Researcher: The target is a bacterial PilT-like protein, possibly a single domain of it. Its site is a mostly helical surface with adjoining loops, and the binder is a 64-residue minibinder.

Target sequence: MNLLLDTHVFLWLRLTPDKISPKILDAYYDINNEVFLSMASIWEIQIKFQLGKLELSLPLNQLIQEQRINNGLLILPIETDHIYALNELPRHHNDPFDRMILAQAKLENLHLVSADTVFSHYDVDLIW

Starting binder: VRRAIEELRALQRELIGAVAEAAKYLSEEEKKVVFDAEHNVMGALRNALVRLKEEDERRRRAAQ

Backbone model:
């Protein structure tokens, strides 16, 4: 399976994995699955950290590199086609980071891993 | 090679389950210690599994 993590799931995997079901943790560590994190999520974390709305026990660059090196995490860059795909999304919510992650999941045929029920309103493969 | 792959994957699932159960009874400070250990063990097992999968593929190609 090709998995796309939402921002919270990425943080929980390292910091509070008890918020994630054993099934999702197993899928994350299964080498037959490819696991992606959007550049949009990295940008969101940086913004929230600088605004004091998010605390990090490790520097963001270390969190990212640790997962890339030790767990094969892939960074999904934002391409212009992902930006254009936003035009096709219904307006069920306004979070620009969630909307970008959603557009990427749809266009790249990725399974979105998220606990957020707002994503169930979209035509996306949602896993939780 | 395939048996080793299967055994390490089973160990990963057992560790996930054991840590999830133990976490129900641990303080936040104790959970942090256990989660760090789980993270390190799971990463080491994943790296071994990558190497074992490469070895399995090499042996299959050599047998053709």
């Amino acid at each position: 399976m090709n998995l796309l993590l939402d921002t919270h799931v990425f943080l929980w995997l390292r910091l509070t994995p008890d918020k994630i079901s054993p099934k999702i943790l197993d899928a994350y560590y299964d080498i037959n699955n490819e696991v992606f994190l959007s550049m949009a999520s990295i940008w969101e974390i940086q913004i929230k950290f600088q605004l004091g709305k998010l605390e990090l026990s490790l520097p963001l660059n270390q969190l990212i590199q640790e997962q890339r090196i030790n767990n094969g995490l892939l960074i999904l860059p934002i391409e212009t086609d992902h930006i254009y795909a936003l035009n096709e999304l219904p307006r069920h919510h306004n979070d620009p980071f969630d909307r970008m992650i959603l557009a990427q999941a749809k266009l790249e045929n990725l399974h979105l891993v998220s606990a957020d029920t707002v994503f169930s309103h979209y035509d996306v493969d949602l896993i939780w | 090679v395939r048996r080793a792959i299967e055994e390490l994957r089973a160990l990963q699932r057992e560790l996930i389950g054991a840590v999830a159960e133990a976490a129900k009874y641990l303080s936040e400070e104790e959970k942090k210690v256990v989660f760090d250990a789980e993270h390190n063990v799971m990463g080491a097992l994943r790296n071994a599994l990558v190497r074992l999968k490469e070895e399995d593929e090499r042996r299959r190609r050599a047998a053709q």

How do they meet?

Modeller: Every structure here is computed, and every verdict on binding comes from a prediction, not a measurement. On the binder's first helix, R9, R13 and I16 cover the target's stretch from P22 to D30. The second helix runs from the target's D18 and R14, past Y29, to I31 and N71. Each step starts from the running best, and only improvements carry forward.

Researcher: What does F to D at binder position 35 do?

Modeller: F35, on the second helix, rests against the target's P17 and D18. The variant is a far poorer predicted binder, with no reliable placement on the target. Aspartate probably costs the ring's contact with proline while putting a negative charge beside D18.

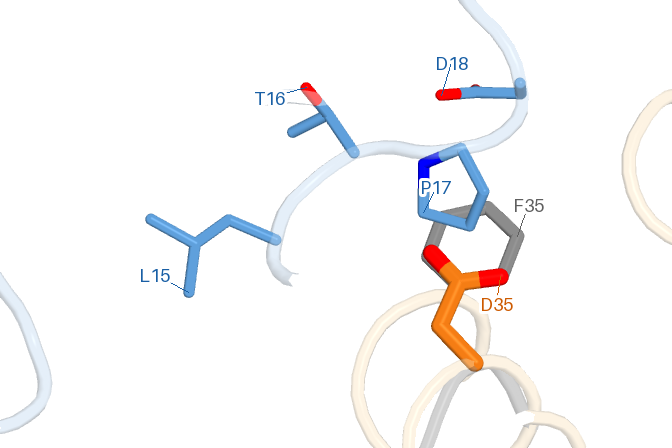
F to D at position 35, overlaid on the earlier pose near target P17 and D18, with the old side chain gray, the new one orange and target residues blue. Here and below, any dashes link polar atoms that lie close in one sampled model; a bond that most other predictions lack is treated as absent in the text.

Researcher: And H to S at position 39?

Modeller: H39, on the second helix, touches the target's R14 and hydrogen-bonds to E66. The swap scores about level with the running best, so histidine stays. Serine keeps only the R14 contact, which suggests that the histidine's link to E66 adds little overall.

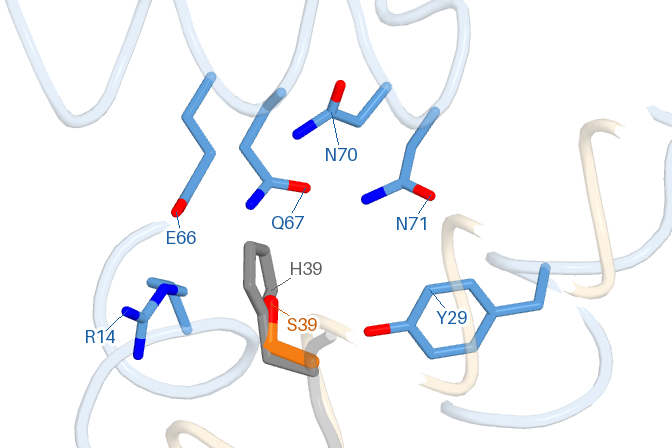
H to S at position 39, with target R14 and E66.

Researcher: What about R to M at position 13 with R to Q at position 46?

Modeller: R13 lies against the target's D26, while R46, on the second helix, meets I31 and N71 and bonds to the N71 backbone. The pair is strongly disfavored by the calculation, and no dependable pose emerges. Removing two positive charges near an acidic patch may hurt, but neither swap can be singled out.

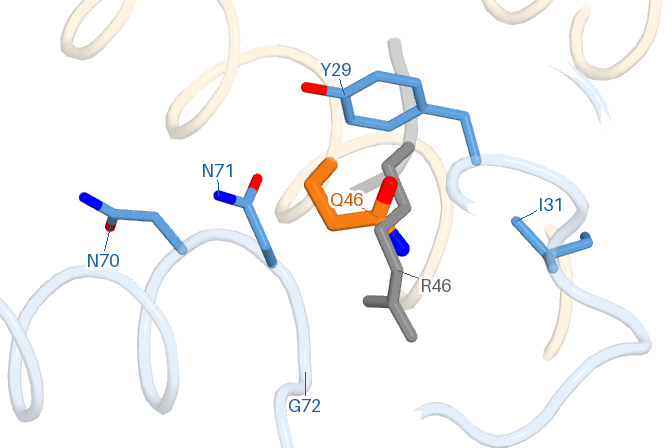
R to Q at position 46, with target I31 and N71.

Researcher: How does H to N at position 39 fare?

Modeller: The histidine again starts against the target's R14 and E66. This variant is predicted to bind better and becomes the running best. N39 keeps the R14 contact and hydrogen-bonds to E66, Q67 and N71. A compact amide that both donates and accepts bonds seems to suit this polar cluster.

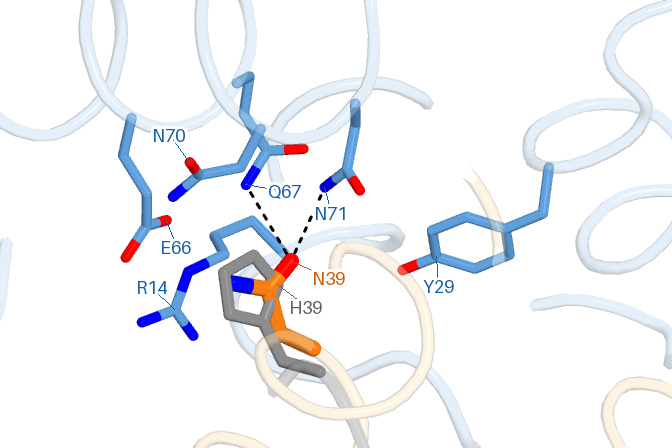
H to N at position 39, with target R14, E66, Q67 and N71.

Researcher: Then I to M at position 16 with N to Y at position 39?

Modeller: I16 sits on the target's P22, L25 and D26, and N39 bonds into that polar cluster. The variant scores below the running best. M16 trades P22 for Y29, while Y39 lies against R14, E66 and Q67 but bonds only to the E66 backbone. Losing the amide's bonds may matter, as may the altered packing at 16.

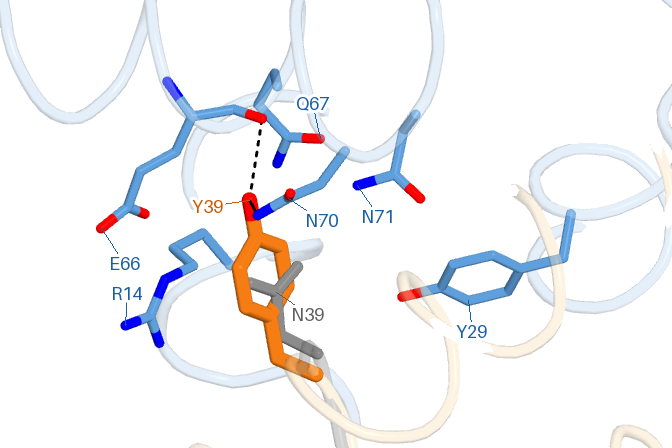
N to Y at position 39, with target R14, E66 and Q67.

Researcher: What follows from F to L at position 35 and D to H at position 36?

Modeller: F35 now covers the target's T16, P17 and D18, and D36 forms a salt bridge with R14. The result is much less likely to bind, by the model. Leucine reaches only P17, and histidine hardly meets R14. New hydrogen bonds from binder R9 and N39 apparently cannot make up for the smaller contact and the missing charge pair.

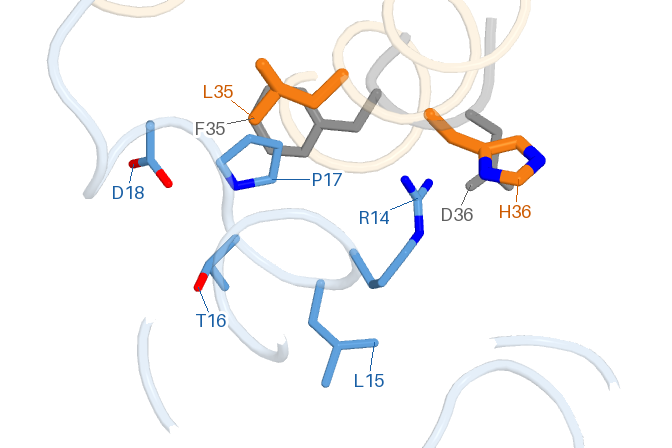
F to L at position 35 and D to H at position 36, with target R14, T16, P17 and D18.

Researcher: And R to K at position 46?

Modeller: Arginine contacts the target's I31 and N71, including the N71 backbone. The lysine variant is a poorer predicted binder. Yet it touches Y29, I31 and N71 and bonds to the backbones of Y28 and N71, so the contacts don't explain the drop. Positive charge alone seems insufficient here.

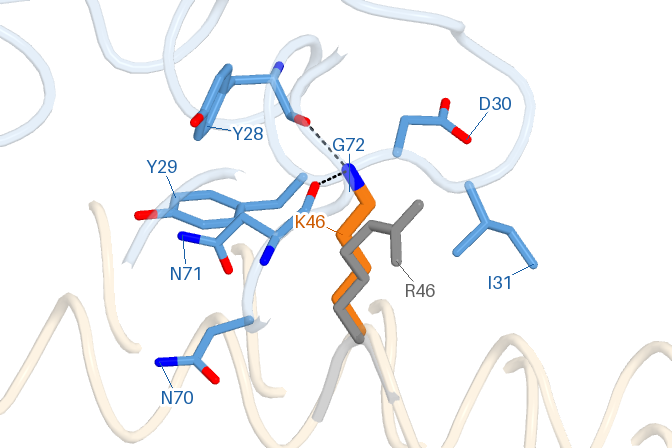
R to K at position 46, with target Y28, Y29, I31 and N71.

Researcher: What about A to L at position 44?

Modeller: A44, on the second helix, has no consistent contact with the target. Predicted binding is essentially unchanged, and alanine stays. Leucine finds no partner either, so its extra bulk presumably goes unused.

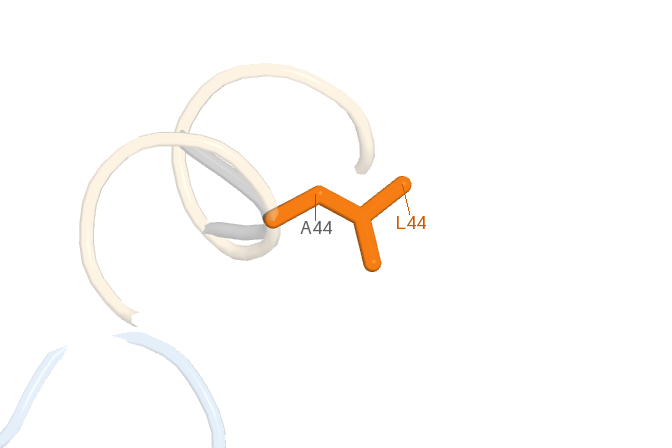
A to L at position 44, with no target residue close enough to draw.

Researcher: Suppose the step is R to Y at position 46 with N to Q at position 47.

Modeller: R46 lies against the target's I31 and N71, while N47 only grazes I69 and N70. The pair is favored by the calculation, and both swaps carry forward. Y46 spreads over Y29, I31, N71 and G72, and Q47 bonds to the backbones of I69 and N70, though binder N39 loses its bond to N71. A broad ring and a longer amide plausibly fit better, but their contributions can't be separated.

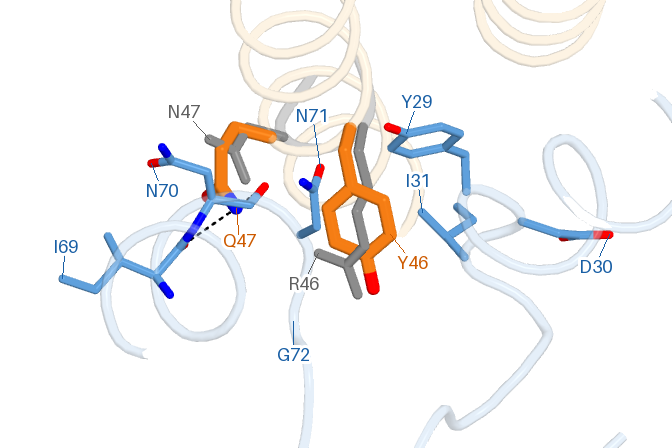
R to Y at position 46 and N to Q at position 47, with target Y29, I31 and I69 through G72.

Researcher: How about N to T at position 39 with Q to R at position 47?

Modeller: N39 bonds to the target's E66 and Q67, and Q47 to the I69 and N70 backbones. This variant is predicted to bind far worse. T39 merely brushes P17 and Y29, R47 engages only N70, and binder F35 loses T16. The likely cost is weaker hydrogen bonding at two places at once.

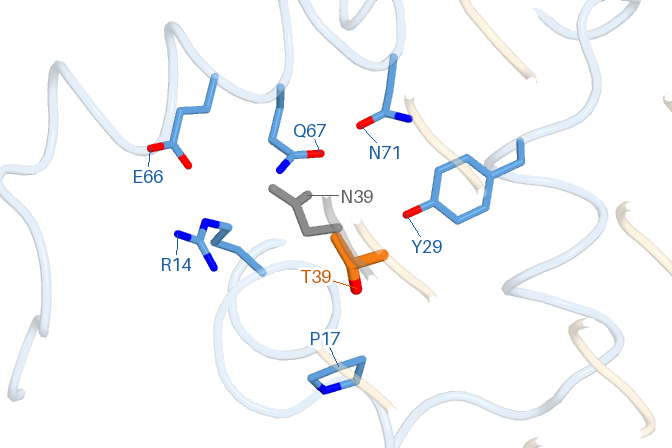
N to T at position 39, with target P17, Y29, E66 and Q67.

Researcher: And Y to L at position 46?

Modeller: The tyrosine covers the target's Y29, I31, N71 and G72. The swap scores far below the running best and leaves no trustworthy pose. Hydrophobicity alone seems inadequate. Since lysine also falls short of arginine, this spot may prefer a large, flat group with some polar character.

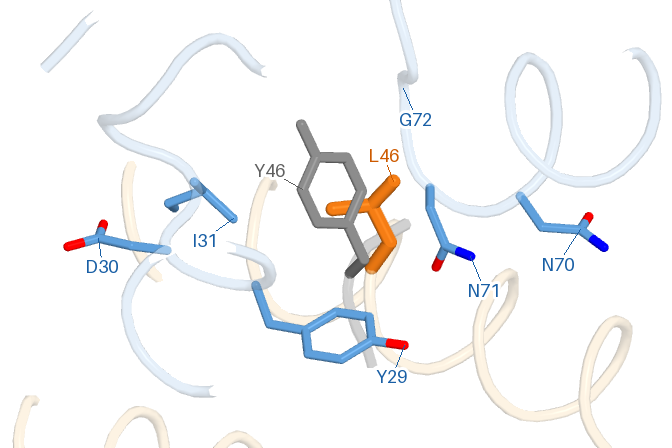
Y to L at position 46, with target Y29, I31, N71 and G72.

Researcher: What happens with I to F at position 16 and G to Y at position 43?

Modeller: I16 rests on the target's P22, L25 and D26, and G43, on the second helix, skims N70 and N71. The variant is a much poorer predicted binder. The pose shifts, with F16 against L13, P17, I20, L25 and Y29, and Y43 against I69. Binder R9 loses its salt bridges to D26 and D30. The added bulk probably forces the binder out of position, despite the new contacts.

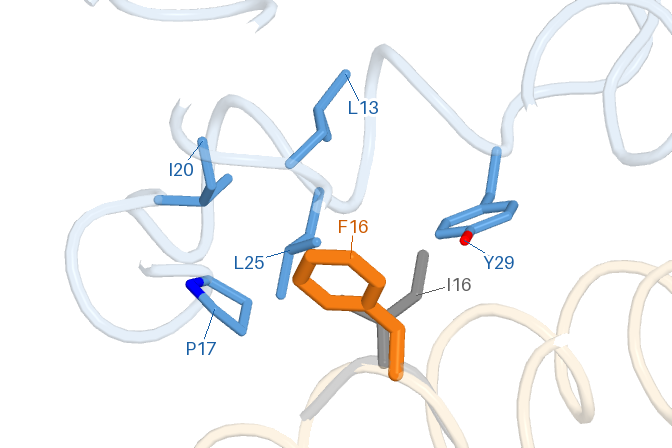
I to F at position 16, with the old binder overlaid on the new pose near target L13, P17, I20, L25 and Y29.

Researcher: Take M to L at position 42 with Q to V at position 47.

Modeller: M42, on the second helix, leans on the target's Y29, and Q47 bonds to the I69 and N70 backbones. The calculation strongly disfavors the pair. L42 touches L25 and Y29, V47 touches N70, and binder N39 exchanges its bond to E66 for one to Y29. Valine's side chain cannot hydrogen-bond, a plausible cost, though leucine's branching may also contribute.

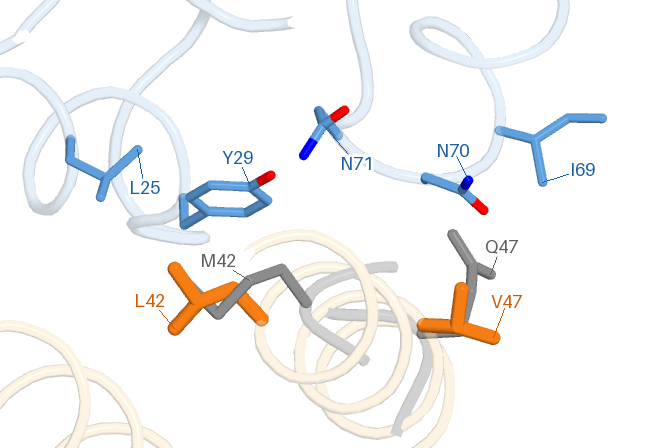
M to L at position 42 and Q to V at position 47, with target L25, Y29, I69 and N70.

Researcher: What of Q to V at position 12 with I to S at position 16?

Modeller: On the first helix, Q12 just reaches the target's Y29, while I16 covers P22, L25 and D26. The variant is far less likely to bind, by the model, and has no convincing pose. A small polar serine probably leaves that nonpolar patch uncovered, though the valine's effect isn't isolated.

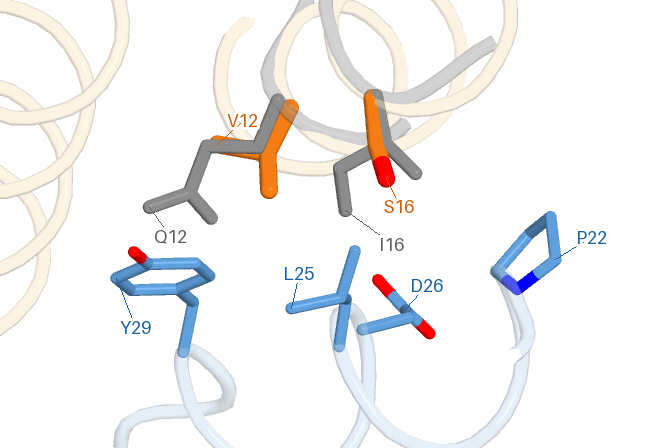
Q to V at position 12 and I to S at position 16, overlaid on the earlier pose near target P22, L25, D26 and Y29.

Researcher: And I to E at position 16 with Q to L at position 47?

Modeller: I16 covers that same patch, and Q47 holds the target's backbone at I69 and N70. This step scores far below the running best, with no settled placement. Glutamate would put a negative charge beside the target's D26, and leucine would forfeit the backbone bonds. Either could be responsible.

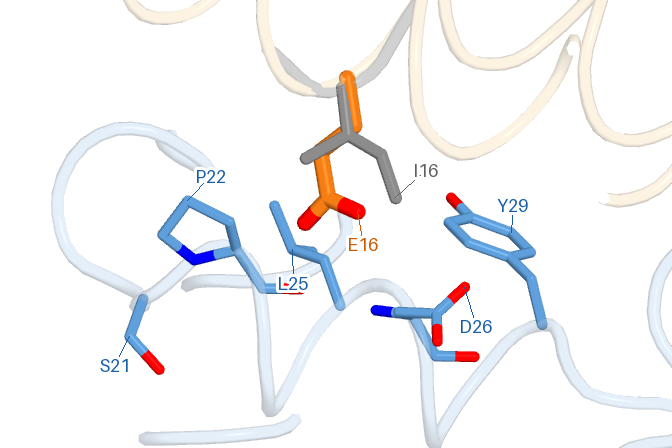
I to E at position 16, overlaid on the earlier pose near target P22, L25 and D26.

Researcher: What does A to S at position 23 do?

Modeller: A23, on the first helix, has only glancing contact with the target's D18. The variant is about as likely to bind, by the model, and isn't kept. Serine is just as marginal, probably too far out for its hydroxyl to help.

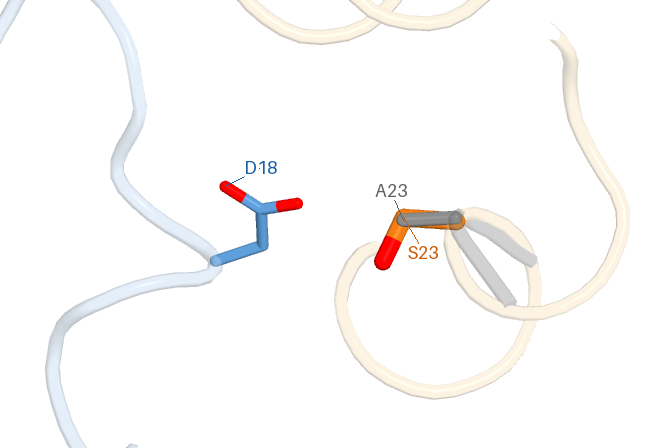
A to S at position 23, with target D18.

Researcher: How about A to L at position 20 with E to F at position 38?

Modeller: A20, on the first helix, makes no lasting contact, and E38, on the second, scarcely reaches the target's P17. The variant is a better predicted binder and becomes the running best. L20 meets D18, P22 and L25, and F38 lies against P17 and Y29. Binder Y46 also gains a bond to the N71 backbone, and Q47 settles against N70. Together the swaps appear to cover nonpolar surface that was left open.

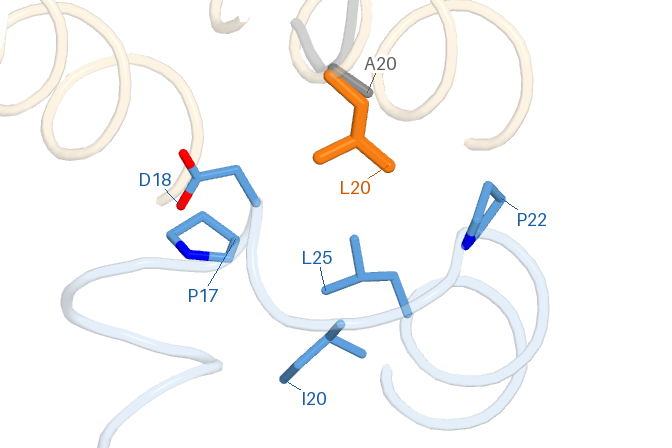
A to L at position 20, with target D18, P22 and L25.

Researcher: And M to R at position 42?

Modeller: Methionine rests on the target's Y29. The swap is predicted to bind much worse. Arginine keeps that contact and bonds to the Y29 backbone and N71, but binder R9 loses its D26 salt bridge and its packing against D30, and I16 leaves D26. Fitting a long charged group here seems to disturb the first helix's contacts.

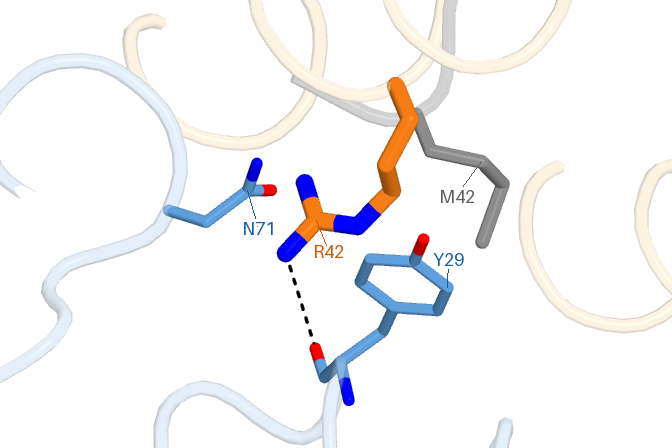
M to R at position 42, with target Y29 and N71.

Researcher: What about L to V at position 20 with L to I at position 49?

Modeller: L20 touches the target's D18, P22 and L25, and L49, on the second helix, touches I31. The pair is disfavored by the calculation. I49 still meets I31, whereas V20 only grazes D18, so valine's shorter reach is the likelier cause.

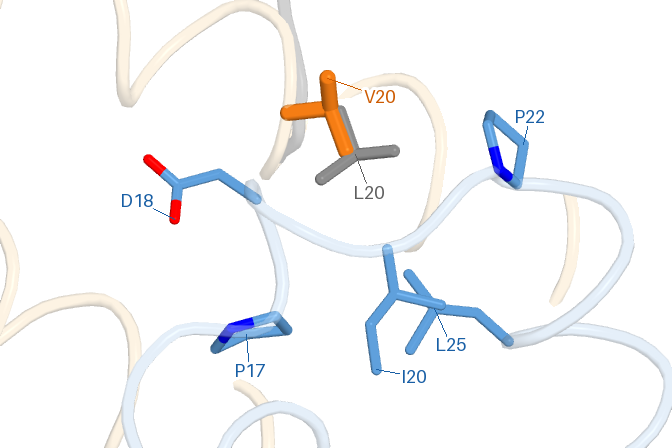
L to V at position 20, with target D18, P22 and L25.

Researcher: Which design is best overall?

Modeller: The one carrying A to L at position 20, E to F at 38, H to N at 39, R to Y at 46 and N to Q at 47. It is a far better predicted binder than the start, with a confidently modelled interface.

Its sequence: VRRAIEELRALQRELIGAVLEAAKYLSEEEKKVVFDAFNNVMGALYQALVRLKEEDERRRRAAQ

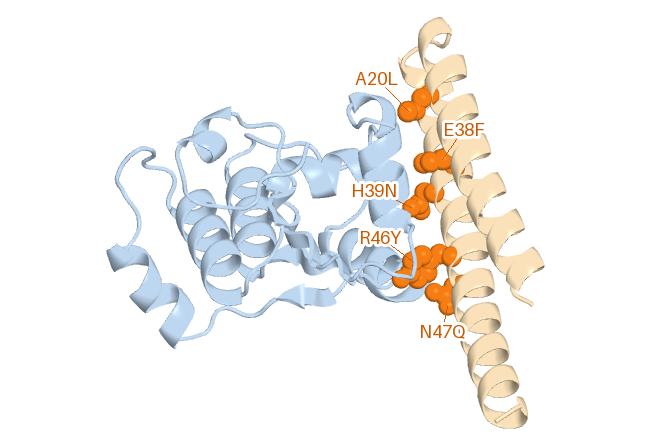
The whole final complex, with the target pale blue, the binder pale orange and side chains that differ from the start as orange spheres.

Researcher: So what does this target want from a binder?

Modeller: The predictions favor a fitted nonpolar core over the target's P17, P22, L25 and Y29: isoleucine at binder position 16, leucine at 20, aromatic rings at 35 and 38, and a flexible, uncharged methionine at 42. At 46 they favor tyrosine's broad ring against the target's Y29, I31 and N71.

Around that core they favor amides, with asparagine at 39 bonding to the target's E66 and Q67, and glutamine at 47 reaching the I69 and N70 backbones. The best design also keeps complementary charges, pairing binder R9 with D26 and D30, binder K31 with D18, and binder D36 with R14. The swaps at 23 and 44 make little difference.

The predictions argue against aspartate at 35, arginine at 42, and leucine or lysine at 46. Less certainly, because those swaps come in pairs, they also disfavor polar residues at 16, added bulk at 16 and 43, a shorter side chain at 20, and giving up the amides at 39 and 47.